Client: What is the target here, and where on it does the binder sit?

Consultant: The target is a bacterial protein annotated as a putative pterin-4-alpha-carbinolamine dehydratase, from an enzyme family that helps recycle pterin cofactors. The site joins two kinds of surface. One is acidic: the target's D50, D52, D53 and D55, with H54 among them. The other is a helical stretch rich in positive charge, with the target's K81, R82, R85, R88 and R96, plus L89 and E92. The target's M1 lies at the edge.

Client: These are the starting sequences.
Target: MSKLSESEVAELLTALTDWELDPESGAIVRHLEFPTFADAIQFVNRVAQDADDHDHHPDIDIRYRRLKVALISHDVGGLTKRDSRMARLIDEQVRRSGM
Starting binder: SRKEIKKRLMNKLEKFYNKVQESVKEGVSPFRIALMIEDFLDVAEDLLEDHIDKEELKKDYEELENLVEAGKLEEALKKLEEVYKKIVEVYRNQ

The two are predicted to dock like this:
Amino acid sequence: MSKLSESEVAELLTALTDWELDPESGAIVRHLEFPTFADAIQFVNRVAQDADDHDHHPDIDIRYRRLKVALISHDVGGLTKRDSRMARLIDEQVRRSGM
Amino acid sequence: SRKEIKKRLMNKLEKFYNKVQESVKEGVSPFRIALMIEDFLDVAEDLLEDHIDKEELKKDYEELENLVEAGKLEEALKKLEEVYKKIVEVYRNQ
Repeated sequence: MSKLSESEVAELLTALTDWELDPESGAIVRHLEFPTFADAIQFVNRVAQDADDHDHHPDIDIRYRRLKVALISHDVGGLTKRDSRMARLIDEQVRRSGM
Repeated sequence: SRKEIKKRLMNKLEKFYNKVQESVKEGVSPFRIALMIEDFLDVAEDLLEDHIDKEELKKDYEELENLVEAGKLEEALKKLEEVYKKIVEVYRNQ
């Protein structure tokens, strides 16, 4: 799986408008906040199932009802199409949560 | 080793193949089915790295994508099975 070029990353971010590039890590990051802690955990569990199904796992930081979700392909040290696909799945999970 | 890497890729291919089959049965959305098929084809491309079948695989992907977009999920499964069997045959001949 090939690391995306700078132009491919720019194109990816135009489609993933709720994600931002972290210039220090090279990951794409989305910040989320839920009405309750239980809602945040349920969301994490749904994302976990998708991650296992697609064999690609985000980094997830949980602070009460706030989440930081980060995607990067550590094996290539950058972003790949797998990150883009998982980001789209996560965006769908956000929509399903009524956010 | 190269042999162990290919074995791992073949196991992953089978896992993704089975997941698509199960997901269609469970009524998973075409959007998600398409992404699962992309995962399968990425593994397939890695397995065929040493063989010049990438143009055929690209055509297979386009047919699969068209079938899923048209909601023809059973036809997409039949096509995916054809692709899977071709890859298994290539793997066994190594």

Consultant: The binder is a 94-residue minibinder that uses helices 1 and 2. Everything here, structures and outcomes alike, is computed from a model's own scoring of the interface; nothing is measured in a laboratory.

Client: Trial 1 pairs K12R in helix 1 with R32E in helix 2. How does it fare?

Consultant: It is expected to be a much weaker binder than the starting design, which stays the current lead. In the lead, the binder's K12 forms a salt bridge with the target's D55, and R32 bridges the target's D50 and E92 while sitting near the like-charged R96. The variant has no reliable predicted placement, so its contacts can't explain the drop. Reversing the charge at 32 probably costs the two bridges, but neither mutation is isolated.

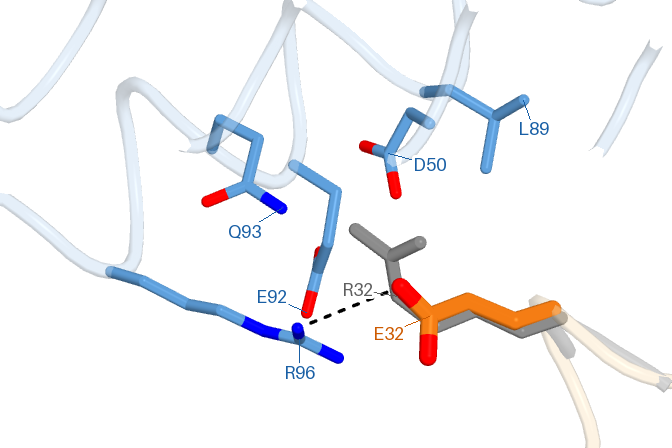
Close-up of R32E, old side chain gray, new one orange, and the target's D50, L89, E92, Q93 and R96 in blue. Only one of the repeated predictions is pictured each time, with dashes for its possible hydrogen bonds; some don't hold up in repeat predictions, and the text doesn't count them.

Client: Trial 2 makes F31Y and D42I, both in helix 2.

Consultant: Again, a much weaker binder is expected, and the current lead stands. The binder's F31 rests against the target's R88 and E92; D42 touches M1 and forms a salt bridge with R85. The model can't place this variant dependably either. Isoleucine has no charge to offer R85, which likely hurts, though F31Y may share the blame.

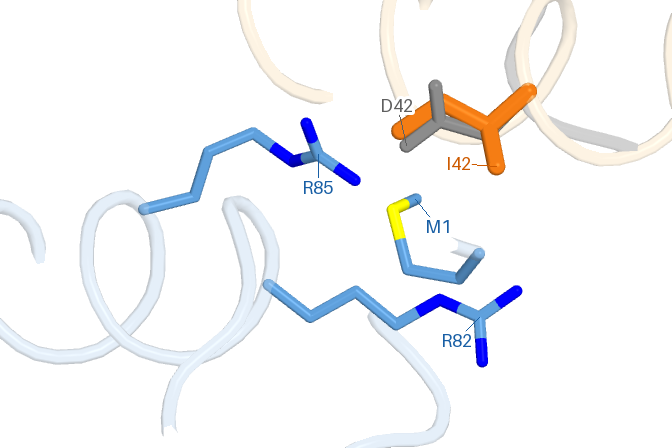
Close-up of D42I, the variant laid onto the earlier design's pose, with the target's M1, R82 and R85.

Client: Trial 3 has three mutations: K15N in helix 1, and F31N and M36Y in helix 2.

Consultant: This too is expected to be a much weaker binder, so nothing is carried forward. In the lead, K15 only grazes the target's D52, F31 covers R88 and E92, and M36 lies against H54. No trustworthy pose emerges for the variant. Asparagine is smaller and more polar than phenylalanine, so lost bulk at 31 is a plausible cause, not a proven one.

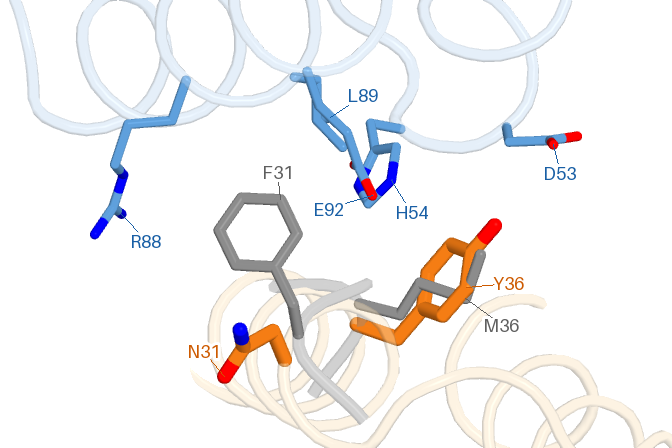
Close-up of M36Y and F31N, with the target's D53, H54, R88, L89 and E92.

Client: Trial 4 is a single mutation, V28K, in the loop before helix 2.

Consultant: It is expected to be a stronger binder, and V28K becomes part of the current lead. V28 has no steady contact with the target; K28 lightly touches the target's D53. A positive charge probably suits this acidic patch. Elsewhere, the side chain of the binder's D46 gains an H-bond to the backbone of the target's M1, while F16 loses its contact with D55.

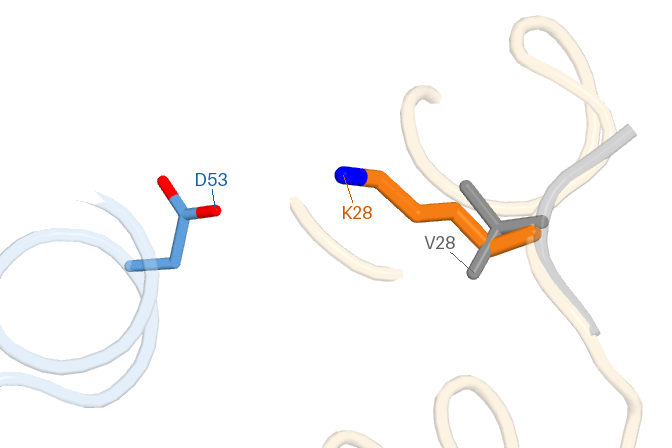
Close-up of V28K, with the target's D53.

Client: Trial 5 puts F31I, R32Y and D46T into helix 2 of that lead.

Consultant: The result is expected to be a much weaker binder, and the lead is unchanged. I31 merely skims the target's E92, where F31 also covered R88. Y32 gains an H-bond to D53 and lies against H54 and L89, but R32's salt bridges with D50 and E92 are gone. T46 loses the link to M1, though the binder's S29 gains an H-bond to E92. Lost charge pairing and lost aromatic bulk both probably matter; the trial can't separate them.

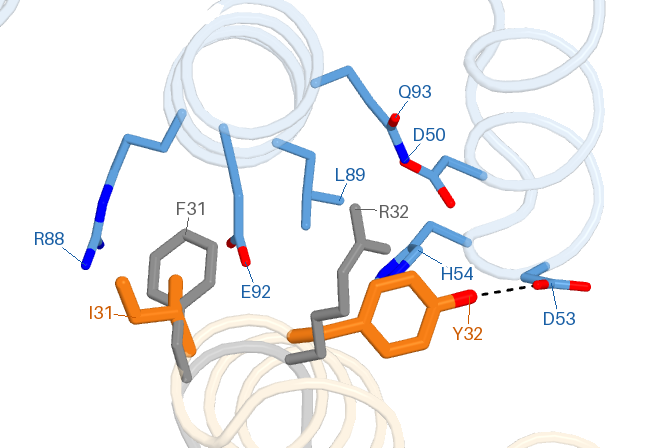
Close-up of R32Y and F31I, with the target's D50, D53, H54, R88, L89, E92 and Q93.

Client: Trial 6 tries K28H in the loop, with R32E and D39E in helix 2.

Consultant: It is expected to be about as strong a binder as the current lead, which is kept. H28 loses the light touch on the target's D53. E32 gives up the bridges to D50 and E92 but forms one with R96, at the price of sitting near the like-charged D50. E39 keeps D39's H-bond to H54 and salt bridge with R85, and now lies along R85. These gains and losses may roughly cancel.

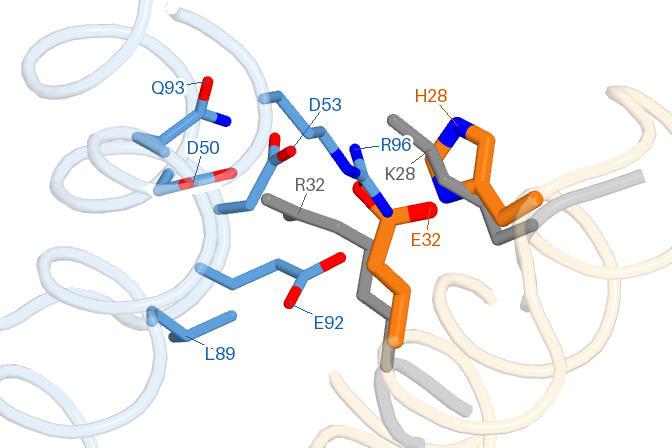
Close-up of R32E and K28H, with the target's D50, D53, L89, E92, Q93 and R96.

Client: Trial 7 combines F16Y in helix 1 with V43M in helix 2.

Consultant: A weaker binder is expected, and the lead stays put. F16 sits against the target's H54. Y16 keeps that contact, adds D53, and H-bonds to H54 and to the backbone of D53. M43 grazes R82 just as V43 did. The binder's K19 loses its salt bridge with D53, but K28 gains one there. On balance, the contacts don't explain the decline.

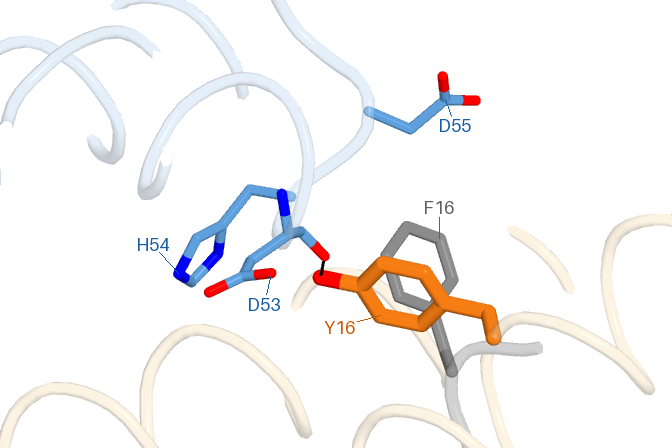
Close-up of F16Y, with the target's D53, H54 and D55.

Client: Trial 8 makes R32D and D39E, both in helix 2.

Consultant: This pair is expected to be a stronger binder and becomes the current lead, alongside V28K. D32 swaps R32's bridges to the target's D50 and E92 for one with R96, despite lying near the like-charged D50. E39 retains the H-bond to H54 and the bridge to R85. K28 now forms a salt bridge with D53, and F31 reaches L89. Acids facing the target's arginines probably help, but credit belongs to the pair.

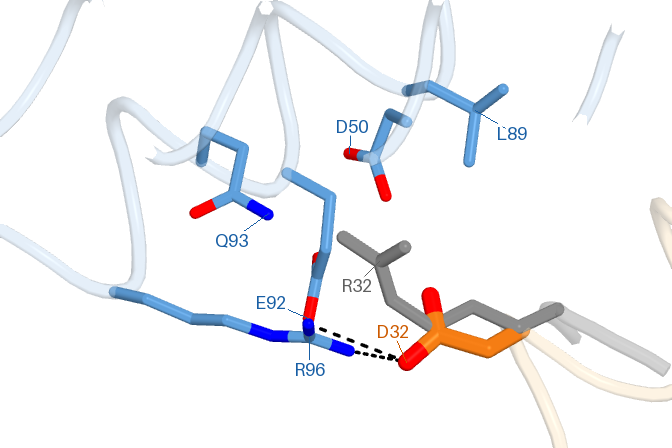
Close-up of R32D, with the target's D50, L89, E92, Q93 and R96.

Client: Trial 9 changes two neighbors in helix 2: E38R and E39N.

Consultant: It is expected to be a much weaker binder, so both glutamates remain. E38 bridges the target's R85 and R88, while E39 bridges R85 and H-bonds to H54. The variant's placement is too uncertain to read. R38 would probably repel those arginines, and N39 has no charge to pair with R85.

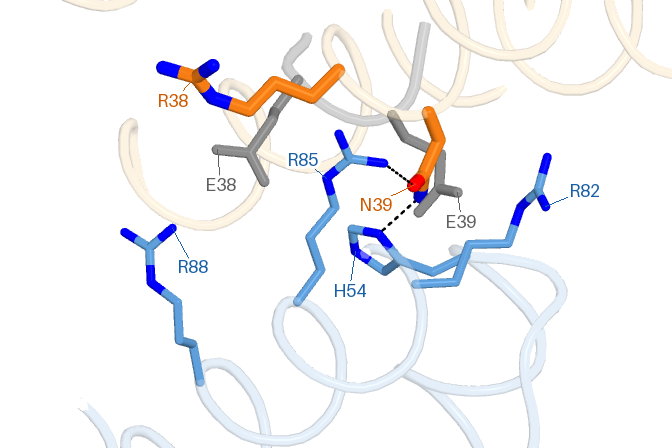
Close-up of E39N and E38R, with the target's H54, R82, R85 and R88.

Client: Trial 10 is K15F alone, in helix 1.

Consultant: It is expected to bind about as strongly as the current lead, which is retained. K15 brushes the target's D55; F15 brushes D52 and D53. The binder's E39 gains contact with H54, while its E45 loses a salt bridge with K81. With such light contact at 15, a small effect is unsurprising.

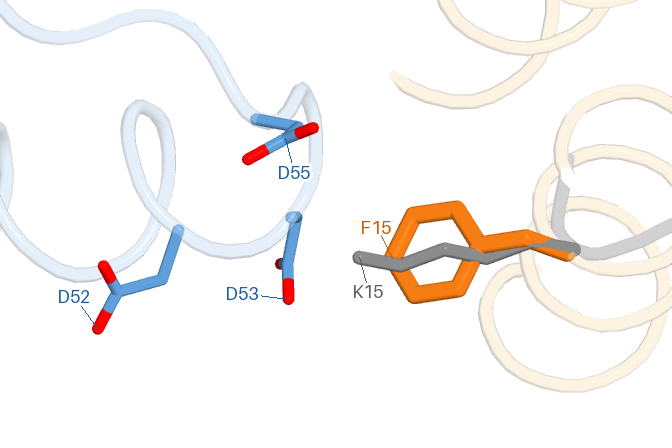
Close-up of K15F, with the target's D52, D53 and D55.

Client: Trial 11 makes D32Q and E38A in helix 2.

Consultant: A much weaker binder is expected, and neither mutation is kept. Q32 loses the salt bridge with the target's R96 and only grazes D50, H54 and L89. A38 loses the bridges to R85 and R88. Removing two negative charges opposite arginines is the likely problem, though the shares can't be divided.

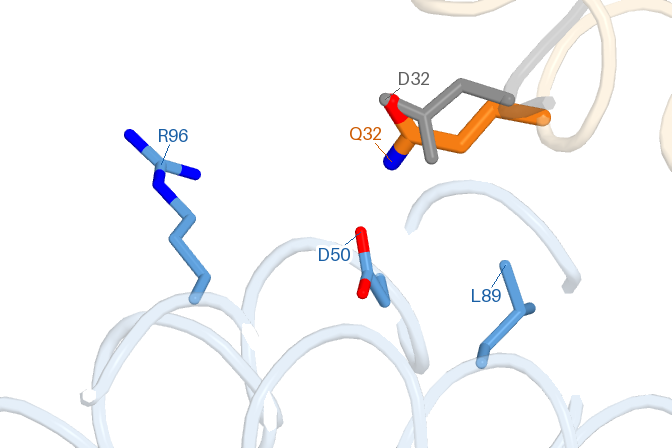
Close-up of D32Q, with the target's D50, L89 and R96.

Client: Trial 12 joins K15M in helix 1 to F31Y and L35K in helix 2.

Consultant: It is expected to be a much weaker binder; the lead holds. M15 touches the target's D55 as lightly as K15 did. Y31 keeps E92 but loses L89. K35 still lies against R85, R88 and L89, as L35 did, but its positive charge beside two arginines is probably unfavorable. The binder's E38 also loses its bridge to R88.

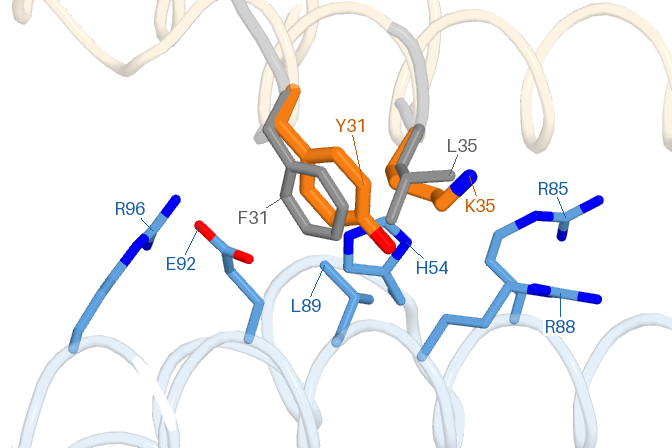
Close-up of L35K and F31Y, with the target's H54, R85, R88, L89, E92 and R96.

Client: Trial 13 brings K15F back, with M36L in helix 2 and H51I in a loop.

Consultant: The trio is expected to be a stronger binder and becomes the current lead. L36 rests against the target's D53 and H54, as M36 did. F15 skims D52, D53 and D55, and position 51 has no steady target contact before or after. E39 gains H54, but E45's bridge to K81 and D46's H-bond to M1 disappear. K15F alone changes little, so the gain probably needs M36L, H51I or the combination; the contacts don't say which.

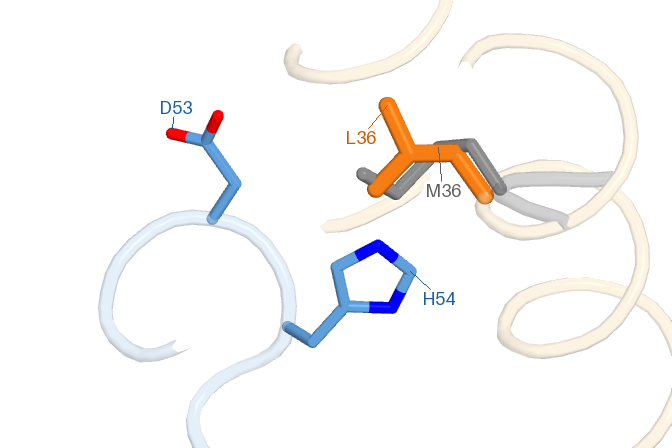
Close-up of M36L, with the target's D53 and H54.

Client: Trial 14 goes to helix 4, with L77G and L80A.

Consultant: It is expected to be a weaker binder, and both leucines stay. Neither position steadily touches the target in either version; the only listed loss is L36's contact with the target's D53. Shrinking two large hydrophobic side chains may disturb the binder's own shape, but the contacts can't confirm that.

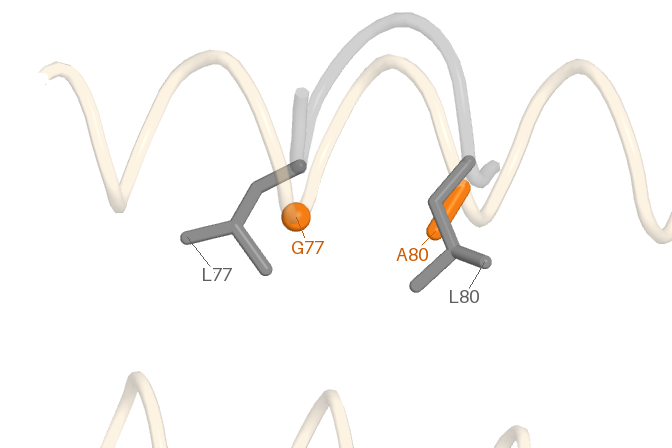
Close-up of L77G and L80A, with no target residue near enough to be drawn.

Client: Trial 15 takes F15M in helix 1 and E38F in helix 2.

Consultant: The expected result is a much weaker binder, and the lead is untouched. M15 grazes only the target's D55. F38 barely meets R85, whereas E38 bridges both R85 and R88. Losing that negative charge is the likelier cause, though the two mutations are tested together.

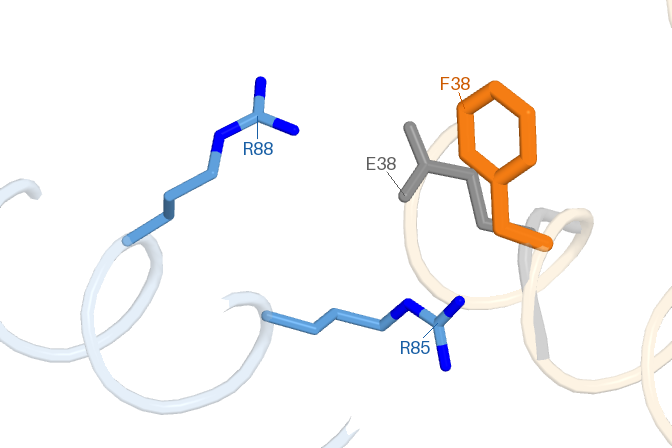
Close-up of E38F, with the target's R85 and R88.

Client: Trial 16 pairs F16W in helix 1 with D42S in helix 2.

Consultant: It is expected to be a much weaker binder, so F16 and D42 remain. W16 still covers the target's H54. S42 keeps an H-bond to R85 but loses D42's salt bridges with K81 and R85 and its contact with M1. The missing charge probably matters, while W16's part is unclear.

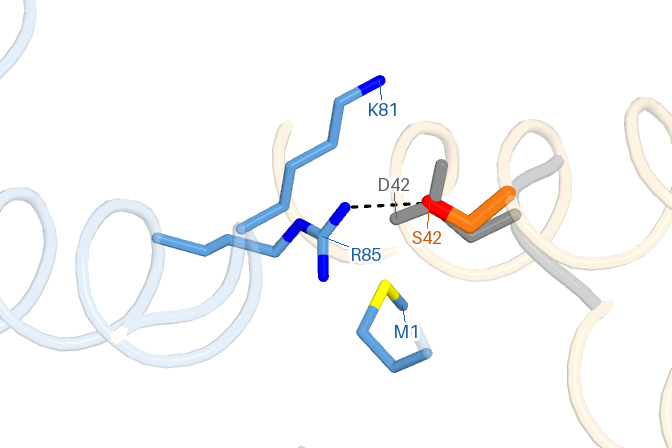
Close-up of D42S, with the target's M1, K81 and R85.

Client: Trial 17 is K12S alone, in helix 1.

Consultant: A weaker binder is expected, and K12 is kept. In the lead, K12 sits near the target's like-charged R82; S12 instead H-bonds to H54. That looks favorable, so the contacts don't explain the loss. The whole predicted pose also shifts, which blurs the comparison.

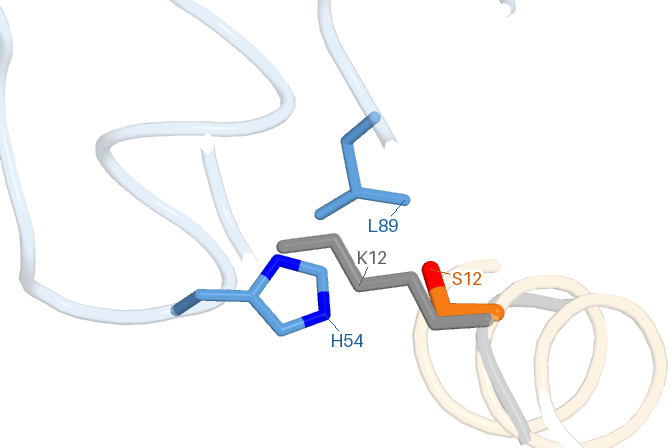
Close-up of K12S, the old binder laid onto the new pose, with the target's H54 and L89.

Client: Trial 18 combines F15L in helix 1 with L35N and E39V in helix 2.

Consultant: It is expected to be a much weaker binder, and the lead remains. L35 lies against the target's R85 and L89; E39 bridges R85 and H-bonds to H54. The variant has no dependable pose. V39 can't supply the charge that pairs with R85, a probable part of the loss.

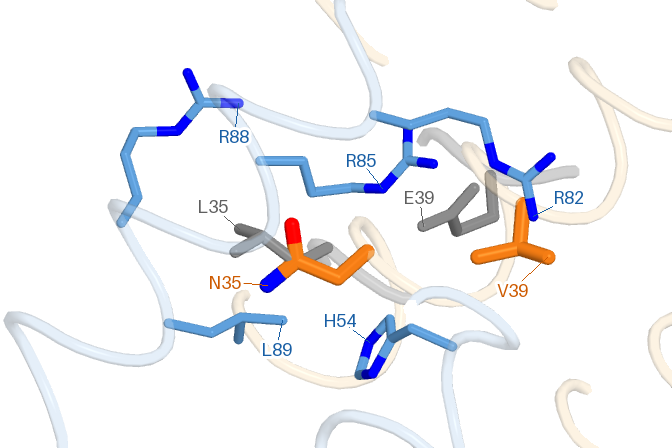
Close-up of E39V and L35N, with the target's H54, R82, R85, R88 and L89.

Client: Which design is best overall?

Consultant: The lead from trial 13, carrying K15F, V28K, R32D, M36L, D39E and H51I. It is expected to be a much stronger binder than the starting design.
Best binder: SRKEIKKRLMNKLEFFYNKVQESVKEGKSPFDIALLIEEFLDVAEDLLEDIIDKEELKKDYEELENLVEAGKLEEALKKLEEVYKKIVEVYRNQ

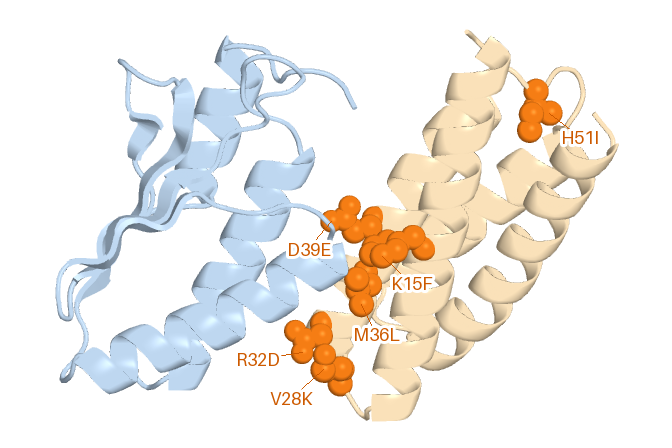
The whole final complex, target pale blue and binder pale orange, with side chains that differ from the start as orange spheres.

Client: What does this target want from a binder?

Consultant: The predictions favor negative charge on helix 2 facing the target's basic helix. Aspartate at 32 and 42 and glutamate at 38 and 39 pair with R96, R85, R88 and K81. Every neutral or positive replacement tried at 38, 39 or 42 comes with a much weaker prediction, though always alongside another mutation. Position 32 is subtler: the original arginine also forms bridges, and glutamate fares differently in different company.

Between those acids, the predictions favor phenylalanine at 31 and leucine at 35, lying against R88, L89, E92 and R85. Tyrosine, asparagine and isoleucine at 31, and lysine and asparagine at 35, all appear in much weaker combinations. At 16, phenylalanine against H54 is preferred over the tyrosine and tryptophan pairings.

Near the target's acidic patch, lysine suits 28, the clearest single gain. K19 bridges D53 but is never varied. Lysine at 12 is worth keeping, for reasons the contacts don't reveal. Leucine at 36 is promising but not isolated.

What to avoid is positive charge beside the target's arginines, loss of the acids that pair with them, and trimming helix 4's leucines. Nor should new contacts be trusted alone: F16Y with V43M gains several and is still predicted to be weaker.